# Minibinder mutations against an Arcicella IS200/IS605 family transposase

The target was an IS200/IS605 family transposase from Arcicella.

Target sequence: MKENILQYCIIFCTKYKKTLLTEELHADFLNLTYRYCYENSIALLSLDIRDKHTVILEISTEIAMESPHVIITNLKAYLAGELKKNYPQLKSKTPSLWTRQHFIQTIGVRNDELMEAFVFNQKGLKD

Starting binder sequence: MEKVYIIINKDNPLTEEEIRELIKEFGLEGYPVEVIYVNKSDPEEINELFRSPSDDPVYYFIN

Predicted complex (target, then binder):
């Protein structure tokens, strides 16, 4: 179905599934994500952080905007840069906070089993 | 350039033209794209889909 507006469910994980996304940063995470979306004309529909390593994000964009891959790549970099300022546990020796992979679904076809399988199979070299 | 995987349910296959339209709609023109058909009701096939990707794949699920 093609409309002016596209809606996505996007999932990304911390590198090695490190449990770095502890509860004290969740409010800042939401505020930063909302700010990024607002400044880029993206509607933030929902944000959920699970198991301290998995981010589940739902957004709405107009059809003529940047691809969701570009949006999420830039959001991940923005979040990493901003969160590290106030949360020293995120300044680990690994080169990046996030895996480079992300999984994108259109909201009308969301499949929770695929979401769980994606997260399960992110390589976990614990610390 | 990172490789992009488009995952399609085997029960709802897309034509080459429909896949091309999705690539354009998602802004993936210019990326190396591989299309993978999966039986979304088969847990073993689903887990195998993700078990050995390169460190850099990007996945899109299309029903």
């Amino acid at each position: 179905m093609k409309e002016n507006i596209l809606q996505y469910c996007i999932i990304f994980c911390t590198k090695y599934k490190k449990t770095l996304l502890t509860e004290e940063l969740h409010a800042d995470f939401l505020n930063l994500t909302y700010r990024y979306c607002y400044e880029n004309s993206i509607a933030l529909l929902s944000l959920d952080i699970r198991d301290k390593h998995t981010v589940i994000l739902e957004i709405s964009t107009e059809i003529a905007m940047e691809s969701p891959h570009v949006i999420i790549t830039n959001l991940k970099a923005y979040l990493a840069g901003e969160l590290k300022k106030n949360y020293p546990q995120l300044k680990s020796k690994t080169p990046s906070l996030w895996t480079r992979q992300h999984f994108i679904q259109t909201i009308g076809v969301r499949n929770d089993e695929l979401m769980e399988a994606f997260v399960f199979n992110q390589k976990g070299l614990k610390d | 350039m990172e490789k992009v995987y488009i995952i399609i349910n085997k029960d709802n296959p897309l034509t080459e033209e429909e896949i091309r339209e999705l690539i354009k709609e998602f802004g993936l023109e210019g990326y190396p794209v591989e299309v993978i058909y999966v039986n979304k009701s088969d847990p073993e096939e689903i887990n195998e889909l993700f078990r050995s990707p390169s460190d850099d794949p990007v996945y899109y699920f299309i029903n």

Every structure described here, and every gain, loss or tie, was computed rather than measured.

## Y60H

Y60H ranked worse than the starting design, which remained the incumbent. In the binder's third strand, Y60 had rested against target P68 and I104 and hydrogen-bonded to the backbone of target H69. The histidine candidate could not be placed reliably on the target. The shorter side chain may have been unable to span the same patch.

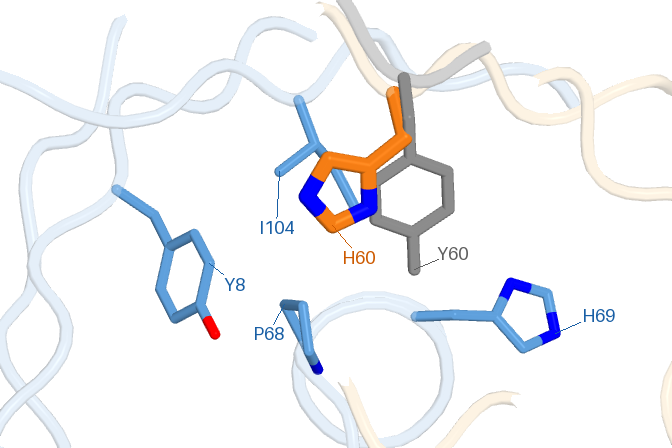
Y60H beside target Y8, P68, H69 and I104, with the old side chain gray, the new one orange and target residues blue. Only one of the repeated predictions is pictured each time, with dashes for its possible hydrogen bonds; the text goes by what most predictions agree on, which may be fewer bonds.

## S54D+Y59P

Predicted affinity decreased with S54D+Y59P, and the pair was dropped. Binder loop residue S54 had hydrogen-bonded to target Q101, while Y59 paired its backbone with target H102 and I104 and leaned on F103 and F118. No dependable pose emerged for the candidate. Proline lacks the backbone NH used in strand pairing, making Y59P a plausible cause, although the added charge at 54 was not tested separately.

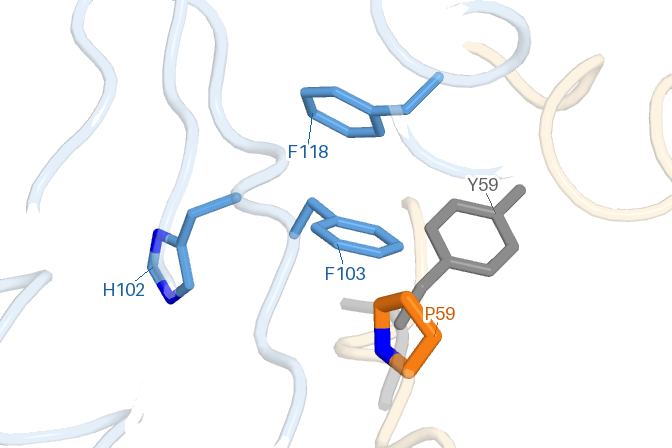
Y59P near target H102, F103 and F118.

## P53A+F61Y

P53A+F61Y scored level with the incumbent and was not kept. Binder P53, in a loop, had no persistent target contact. F61, in the third strand, had touched target F103, V109, N111 and L114 and paired its backbone with I104. Tyrosine retains the aromatic ring, which might account for the tie, but the candidate's pose was too uncertain to confirm this.

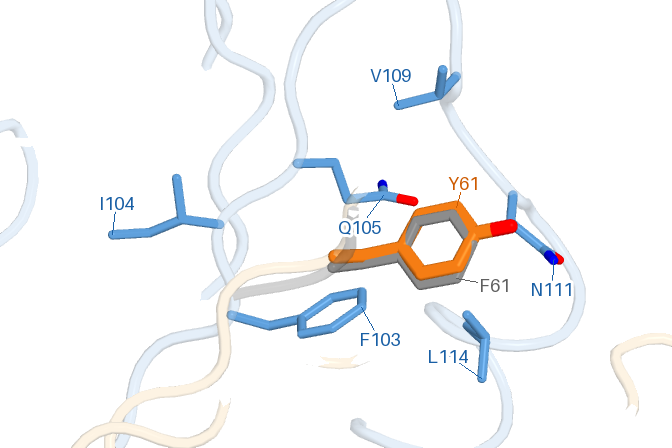
F61Y among target F103, I104, Q105, V109, N111 and L114.

## E21K+F26H

E21K+F26H ranked better and became the incumbent. Both positions lay in the binder's first helix. F26 had simply packed against target Y8, whereas H26 hydrogen-bonded to Y8 and packed against both it and L6. A ring that can also form hydrogen bonds is a natural partner for tyrosine.

Binder E21 had only grazed target K2, and K21 made no lasting contact. Elsewhere, binder Y60 gained packing against target H69. The contacts pointed toward H26 as the useful change, but neither mutation was tried alone.

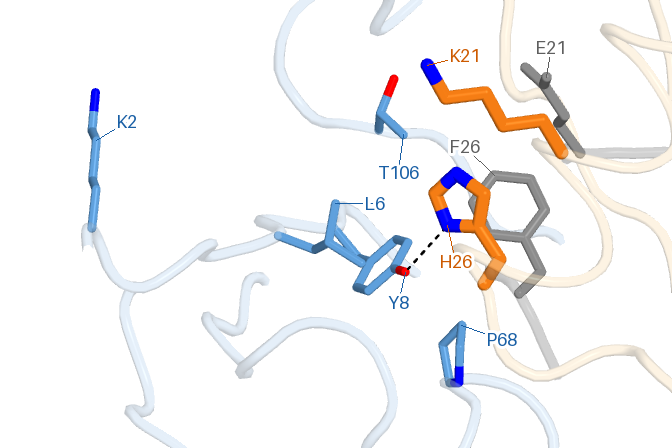
F26H and E21K with target K2, L6, Y8, P68 and T106.

## Y59V+F61Y

With Y59V+F61Y, predicted affinity was essentially unchanged, so the incumbent stayed. Binder V59 preserved the backbone bonds to target H102 and I104 and the packing on F103, consistent with valine's preference for strands. Binder Y61 touched the same target residues as F61 had in this incumbent (F103, Q105, V109 and L114), keeping the backbone bond to I104 but losing the one to T106. In this combination, a ring at 59 was dispensable.

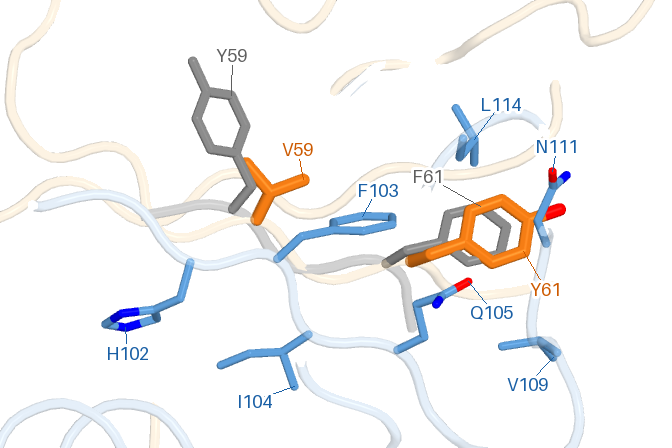
F61Y and Y59V against target H102, F103, I104, Q105, V109, N111 and L114.

## K40V

K40V scored above the incumbent and replaced it. This binder loop position was at the fringe of the interface: lysine had brushed target N111 and E113, and valine brushed N111 and L114. Binder I46 gained packing on target E113, and binder I62 on target T106. Meanwhile, binder N47 lost a hydrogen bond to target N121, and binder V58 lost contact with target H102.

A compact nonpolar group may have suited the neighborhood of target L114, but these light contacts and offsetting shifts did not clearly explain the gain.

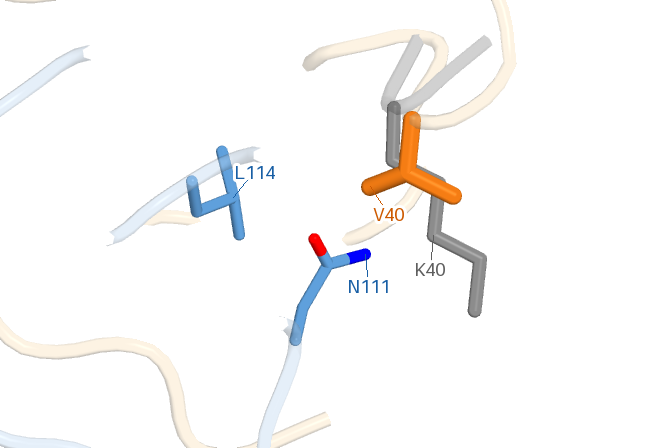
K40V beside target N111 and L114.

## E2Q+Y60H+F61N

Predicted affinity increased with E2Q+Y60H+F61N, and all three mutations were carried forward. Near the binder's N-terminus, E2 had by then only skimmed target H69; Q2 hydrogen-bonded to the backbone of target R100. Binder H60 kept the packing on target I104 but gave up tyrosine's contacts with P68 and H69.

Binder N61 retained the backbone bonds to target I104 and T106 and the packing on F103, Q105 and L114. It traded phenylalanine's packing on target V109 and N111 for hydrogen bonds to Q105 and the V109 backbone, suggesting that this site offered polar partners a phenyl ring could not use.

Elsewhere, binder I7, N47 and V58 picked up contacts with target F103, N121 and H102, respectively, while binder I46 lost target E113 and binder I62 lost a backbone bond to target T106. Since Y60H alone had ranked worse in the starting design, its companions may have compensated for it, or the changed background may have altered its effect.

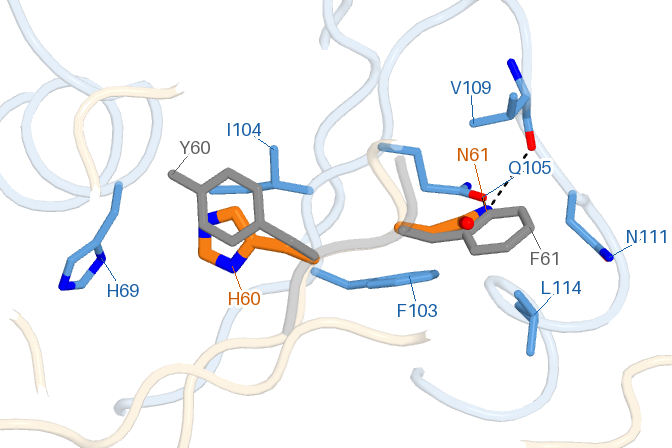
F61N and Y60H with target H69, F103, I104, Q105, V109, N111 and L114.

## S54P+P57V

S54P+P57V ranked far worse and was discarded. Both mutations fell in the loop before the binder's third strand. S54 had no regular contact in the incumbent, while P54 made a backbone hydrogen bond to target Q101. Binder V57 lightly touched target Q101 and H102, where proline had touched only Q101. Binder I7 lost its packing on target F103.

These small differences hardly accounted for the size of the drop. Moving a proline changes which backbone shapes a loop can adopt, which may have mattered more.

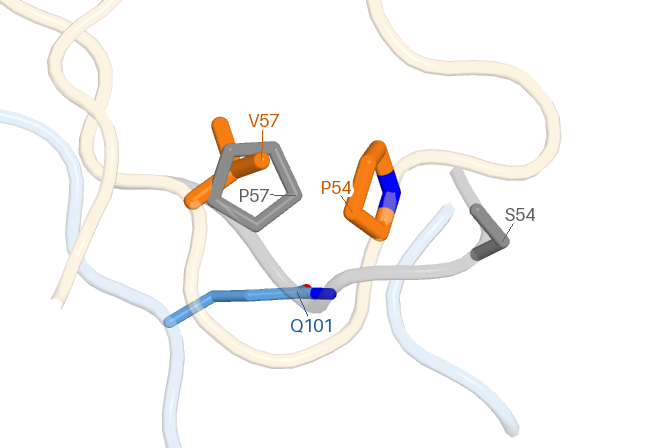
P57V and S54P near target Q101.

## Y59D+N61S+I62L

A large decrease in predicted affinity followed Y59D+N61S+I62L, leaving the incumbent in place. Binder Y59 and N61 had supplied the pairing with target H102, I104 and T106, and binder I62, just past the strand, had packed on T106. The candidate had no trustworthy pose. Aspartate would put a charge beside target F103 and F118, and serine might be too short for asparagine's hydrogen bonds, but the individual costs could not be separated.

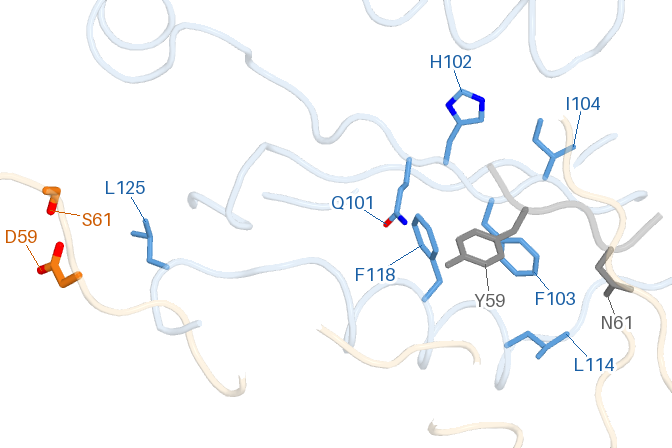
Y59D and N61S, laid onto the incumbent's pose, with target Q101, H102, F103, I104, L114, F118 and L125.

## I8V+P53A

I8V+P53A scored below the incumbent and was set aside. Neither binder position, 8 in the first strand or 53 in a loop, held a consistent target contact before or after. The only contact change was new packing between binder H60 and target Y8, which did not explain the decrease. An effect on the binder's own packing or loop stiffness was possible.

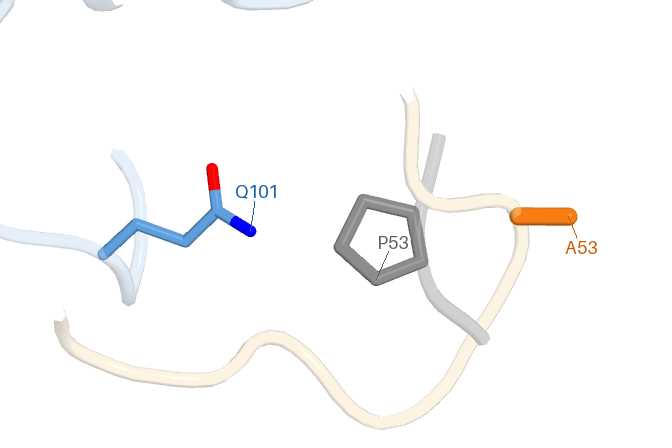
P53A near target Q101.

## V4L+N61Y

The V4L+N61Y candidate ranked far worse and was not adopted. In the binder's first strand, L4 reached target H69, where valine had made no sustained contact. Binder Y61 added packing on target V109 and N111 but forfeited asparagine's hydrogen bonds to Q105 and V109, along with the backbone bond to T106.

Binder Y31 gained a hydrogen bond to target S67 and binder H60 touched target Y8, while binder I7 left target F103. The new contacts evidently did not outweigh the costs of the pair.

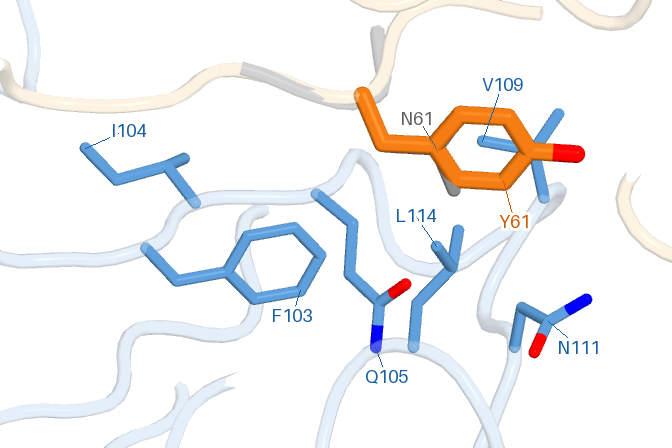
N61Y among target F103, I104, Q105, V109, N111 and L114.

## Y59F

Y59F decreased predicted affinity, so tyrosine was retained. Binder F59 made the same backbone bonds to target H102 and I104 and the same packing on F103 and F118; only the contact between binder I7 and target F103 disappeared. The missing hydroxyl had no identified target partner, and valine, which also lacks one, had been tolerated alongside F61Y earlier. The contacts left this result unexplained.

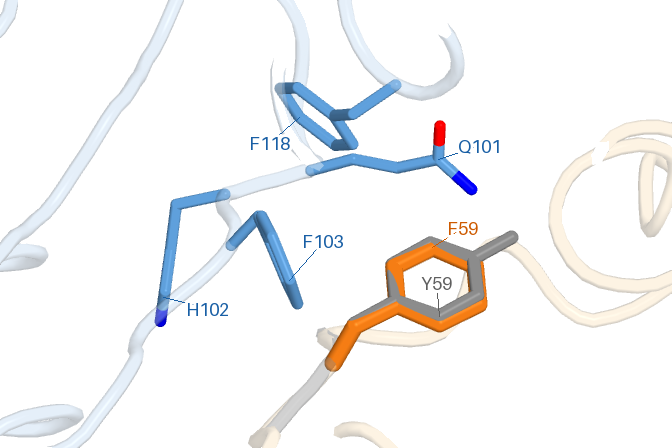
Y59F against target Q101, H102, F103 and F118.

## P43K+N47V+Y59F

P43K+N47V+Y59F scored far below the incumbent and was rejected. In the binder's second helix, P43 had no stable target contact, while N47 hydrogen-bonded to target N121, something valine's side chain cannot do. The candidate's placement was unreliable, so its new contacts were unknown. Because Y59F alone had cost less, one or both helix mutations probably added to the loss.

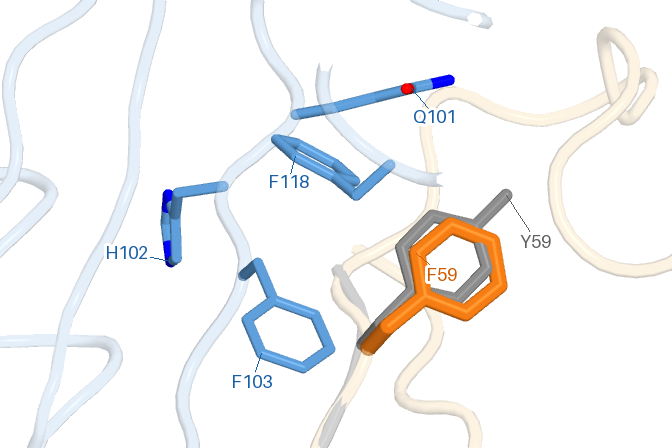
Y59F from this candidate, with target Q101, H102, F103 and F118.

## N61Y

On its own, N61Y ranked worse, and asparagine stayed. The ring again added packing on target V109 and N111 at the expense of hydrogen bonds to Q105, V109 and T106. Binder I7 also lost target F103. Together with the earlier ties involving F61Y, this suggested that an aromatic ring could fit at binder position 61, but that asparagine's polar interactions were worth more.

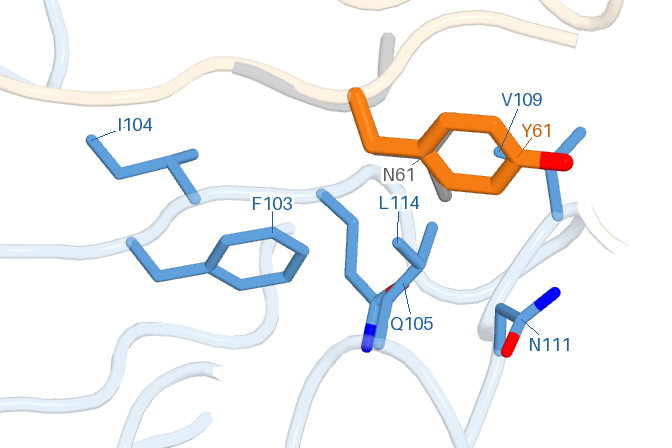
N61Y alone, with target F103, I104, Q105, V109, N111 and L114.

## H60G

Predicted affinity decreased sharply with H60G, which was not kept. Binder H60 had packed on target I104, whereas glycine made only glancing contact with F103 and I104. Binder I7 lost target F103 as well. Glycine removes the side chain and is generally a poor strand former, so it probably both uncovered I104 and loosened the binder's pairing strand.

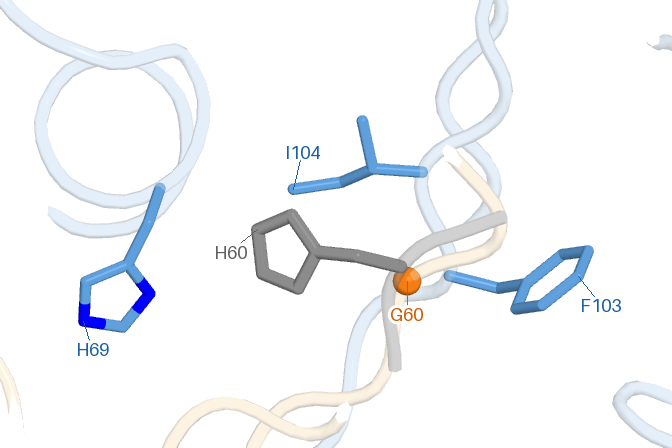
H60G near target H69, F103 and I104.

## V4L

V4L by itself scored far below the incumbent and was dropped. As before, binder L4 gained packing on target H69 while binder I7 lost target F103. This mutation was therefore sufficient for a large decrease without N61Y. Leucine is longer than valine and less inclined to form strands, so it may have disturbed the binder's sheet or crowded the interface.

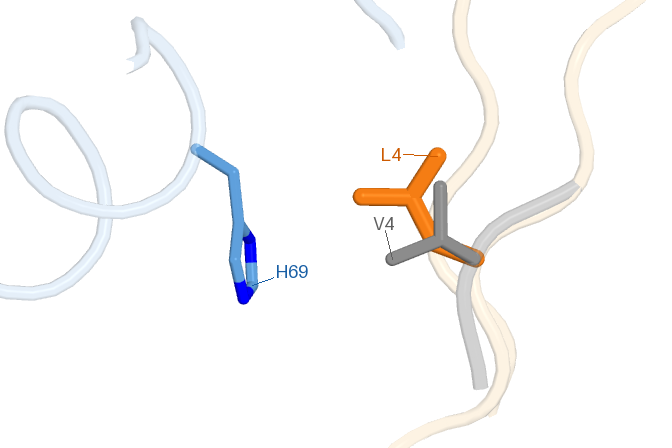
V4L beside target H69.

## E25K+P53A

E25K+P53A ranked far worse, and the incumbent stood. In the binder's first helix, E25 had lightly touched target L6 and I63, while K25 packed on L6. Binder A53 gained a backbone hydrogen bond to target Q101, where proline had no firm contact.

Farther away, binder I7 lost target F103, and binder N61 lost both its packing on target L114 and its bond to the V109 backbone. That erosion may have contributed, but neither mutation was isolated, and earlier candidates containing P53A had either tied or ranked worse.

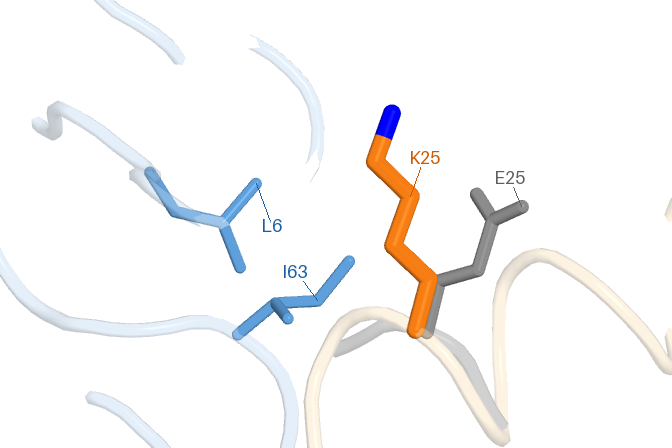
E25K near target L6 and I63.

## The final design

The best design was the incumbent established by E2Q+Y60H+F61N, which also carried E21K+F26H and K40V. It ranked far better than the starting design, and its interface was predicted with confidence.

Final binder sequence: MQKVYIIINKDNPLTEEEIRKLIKEHGLEGYPVEVIYVNVSDPEEINELFRSPSDDPVYHNIN

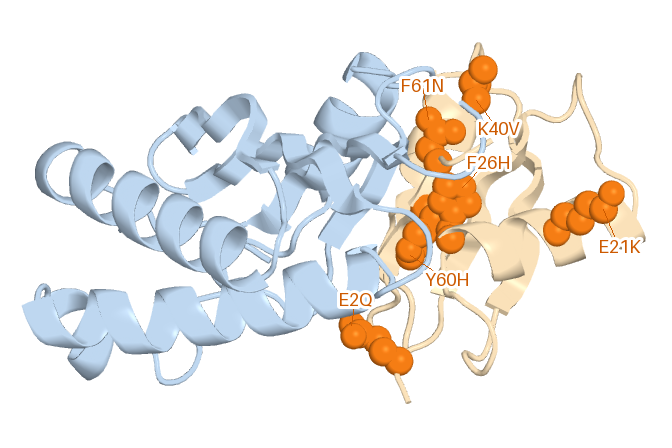
The whole final complex, with the target pale blue, the binder pale orange and side chains that differ from the start as orange spheres.

## What this target wants from a binder

The predictions favored a binder strand paired with target H102, I104 and T106 through the backbones of positions 59 and 61. Tyrosine at 59 covered target F103 and F118 and outranked phenylalanine, although valine was tolerated in one combination. Position 60 needed a side chain over target I104, with tyrosine preferred in the starting design and histidine accepted later. At 61, asparagine, bonding to target Q105 and the V109 backbone, was favored over tyrosine.

Beside that strand, binder F50 packed against target F103, L114, A117, F118 and N121, supported by binder I46 on L114 and I7 on F103. Around the edges, binder H26 bonded to target Y8, N47 to target N121 and Q2 to target R100, which also formed a salt bridge with binder D56. Binder Y31 and V58 rested on target H69. These were features of the best model, and none was tested by a single mutation. Valine was directly favored over lysine at binder position 40.

The predictions argued against glycine at binder position 60 and leucine at 4. Less directly, they disfavored combinations that put proline or aspartate at 59, rearranged the prolines in the preceding loop, or included E25K or N47V. Added contacts alone were a poor guide: several candidates gained them and still lost predicted affinity.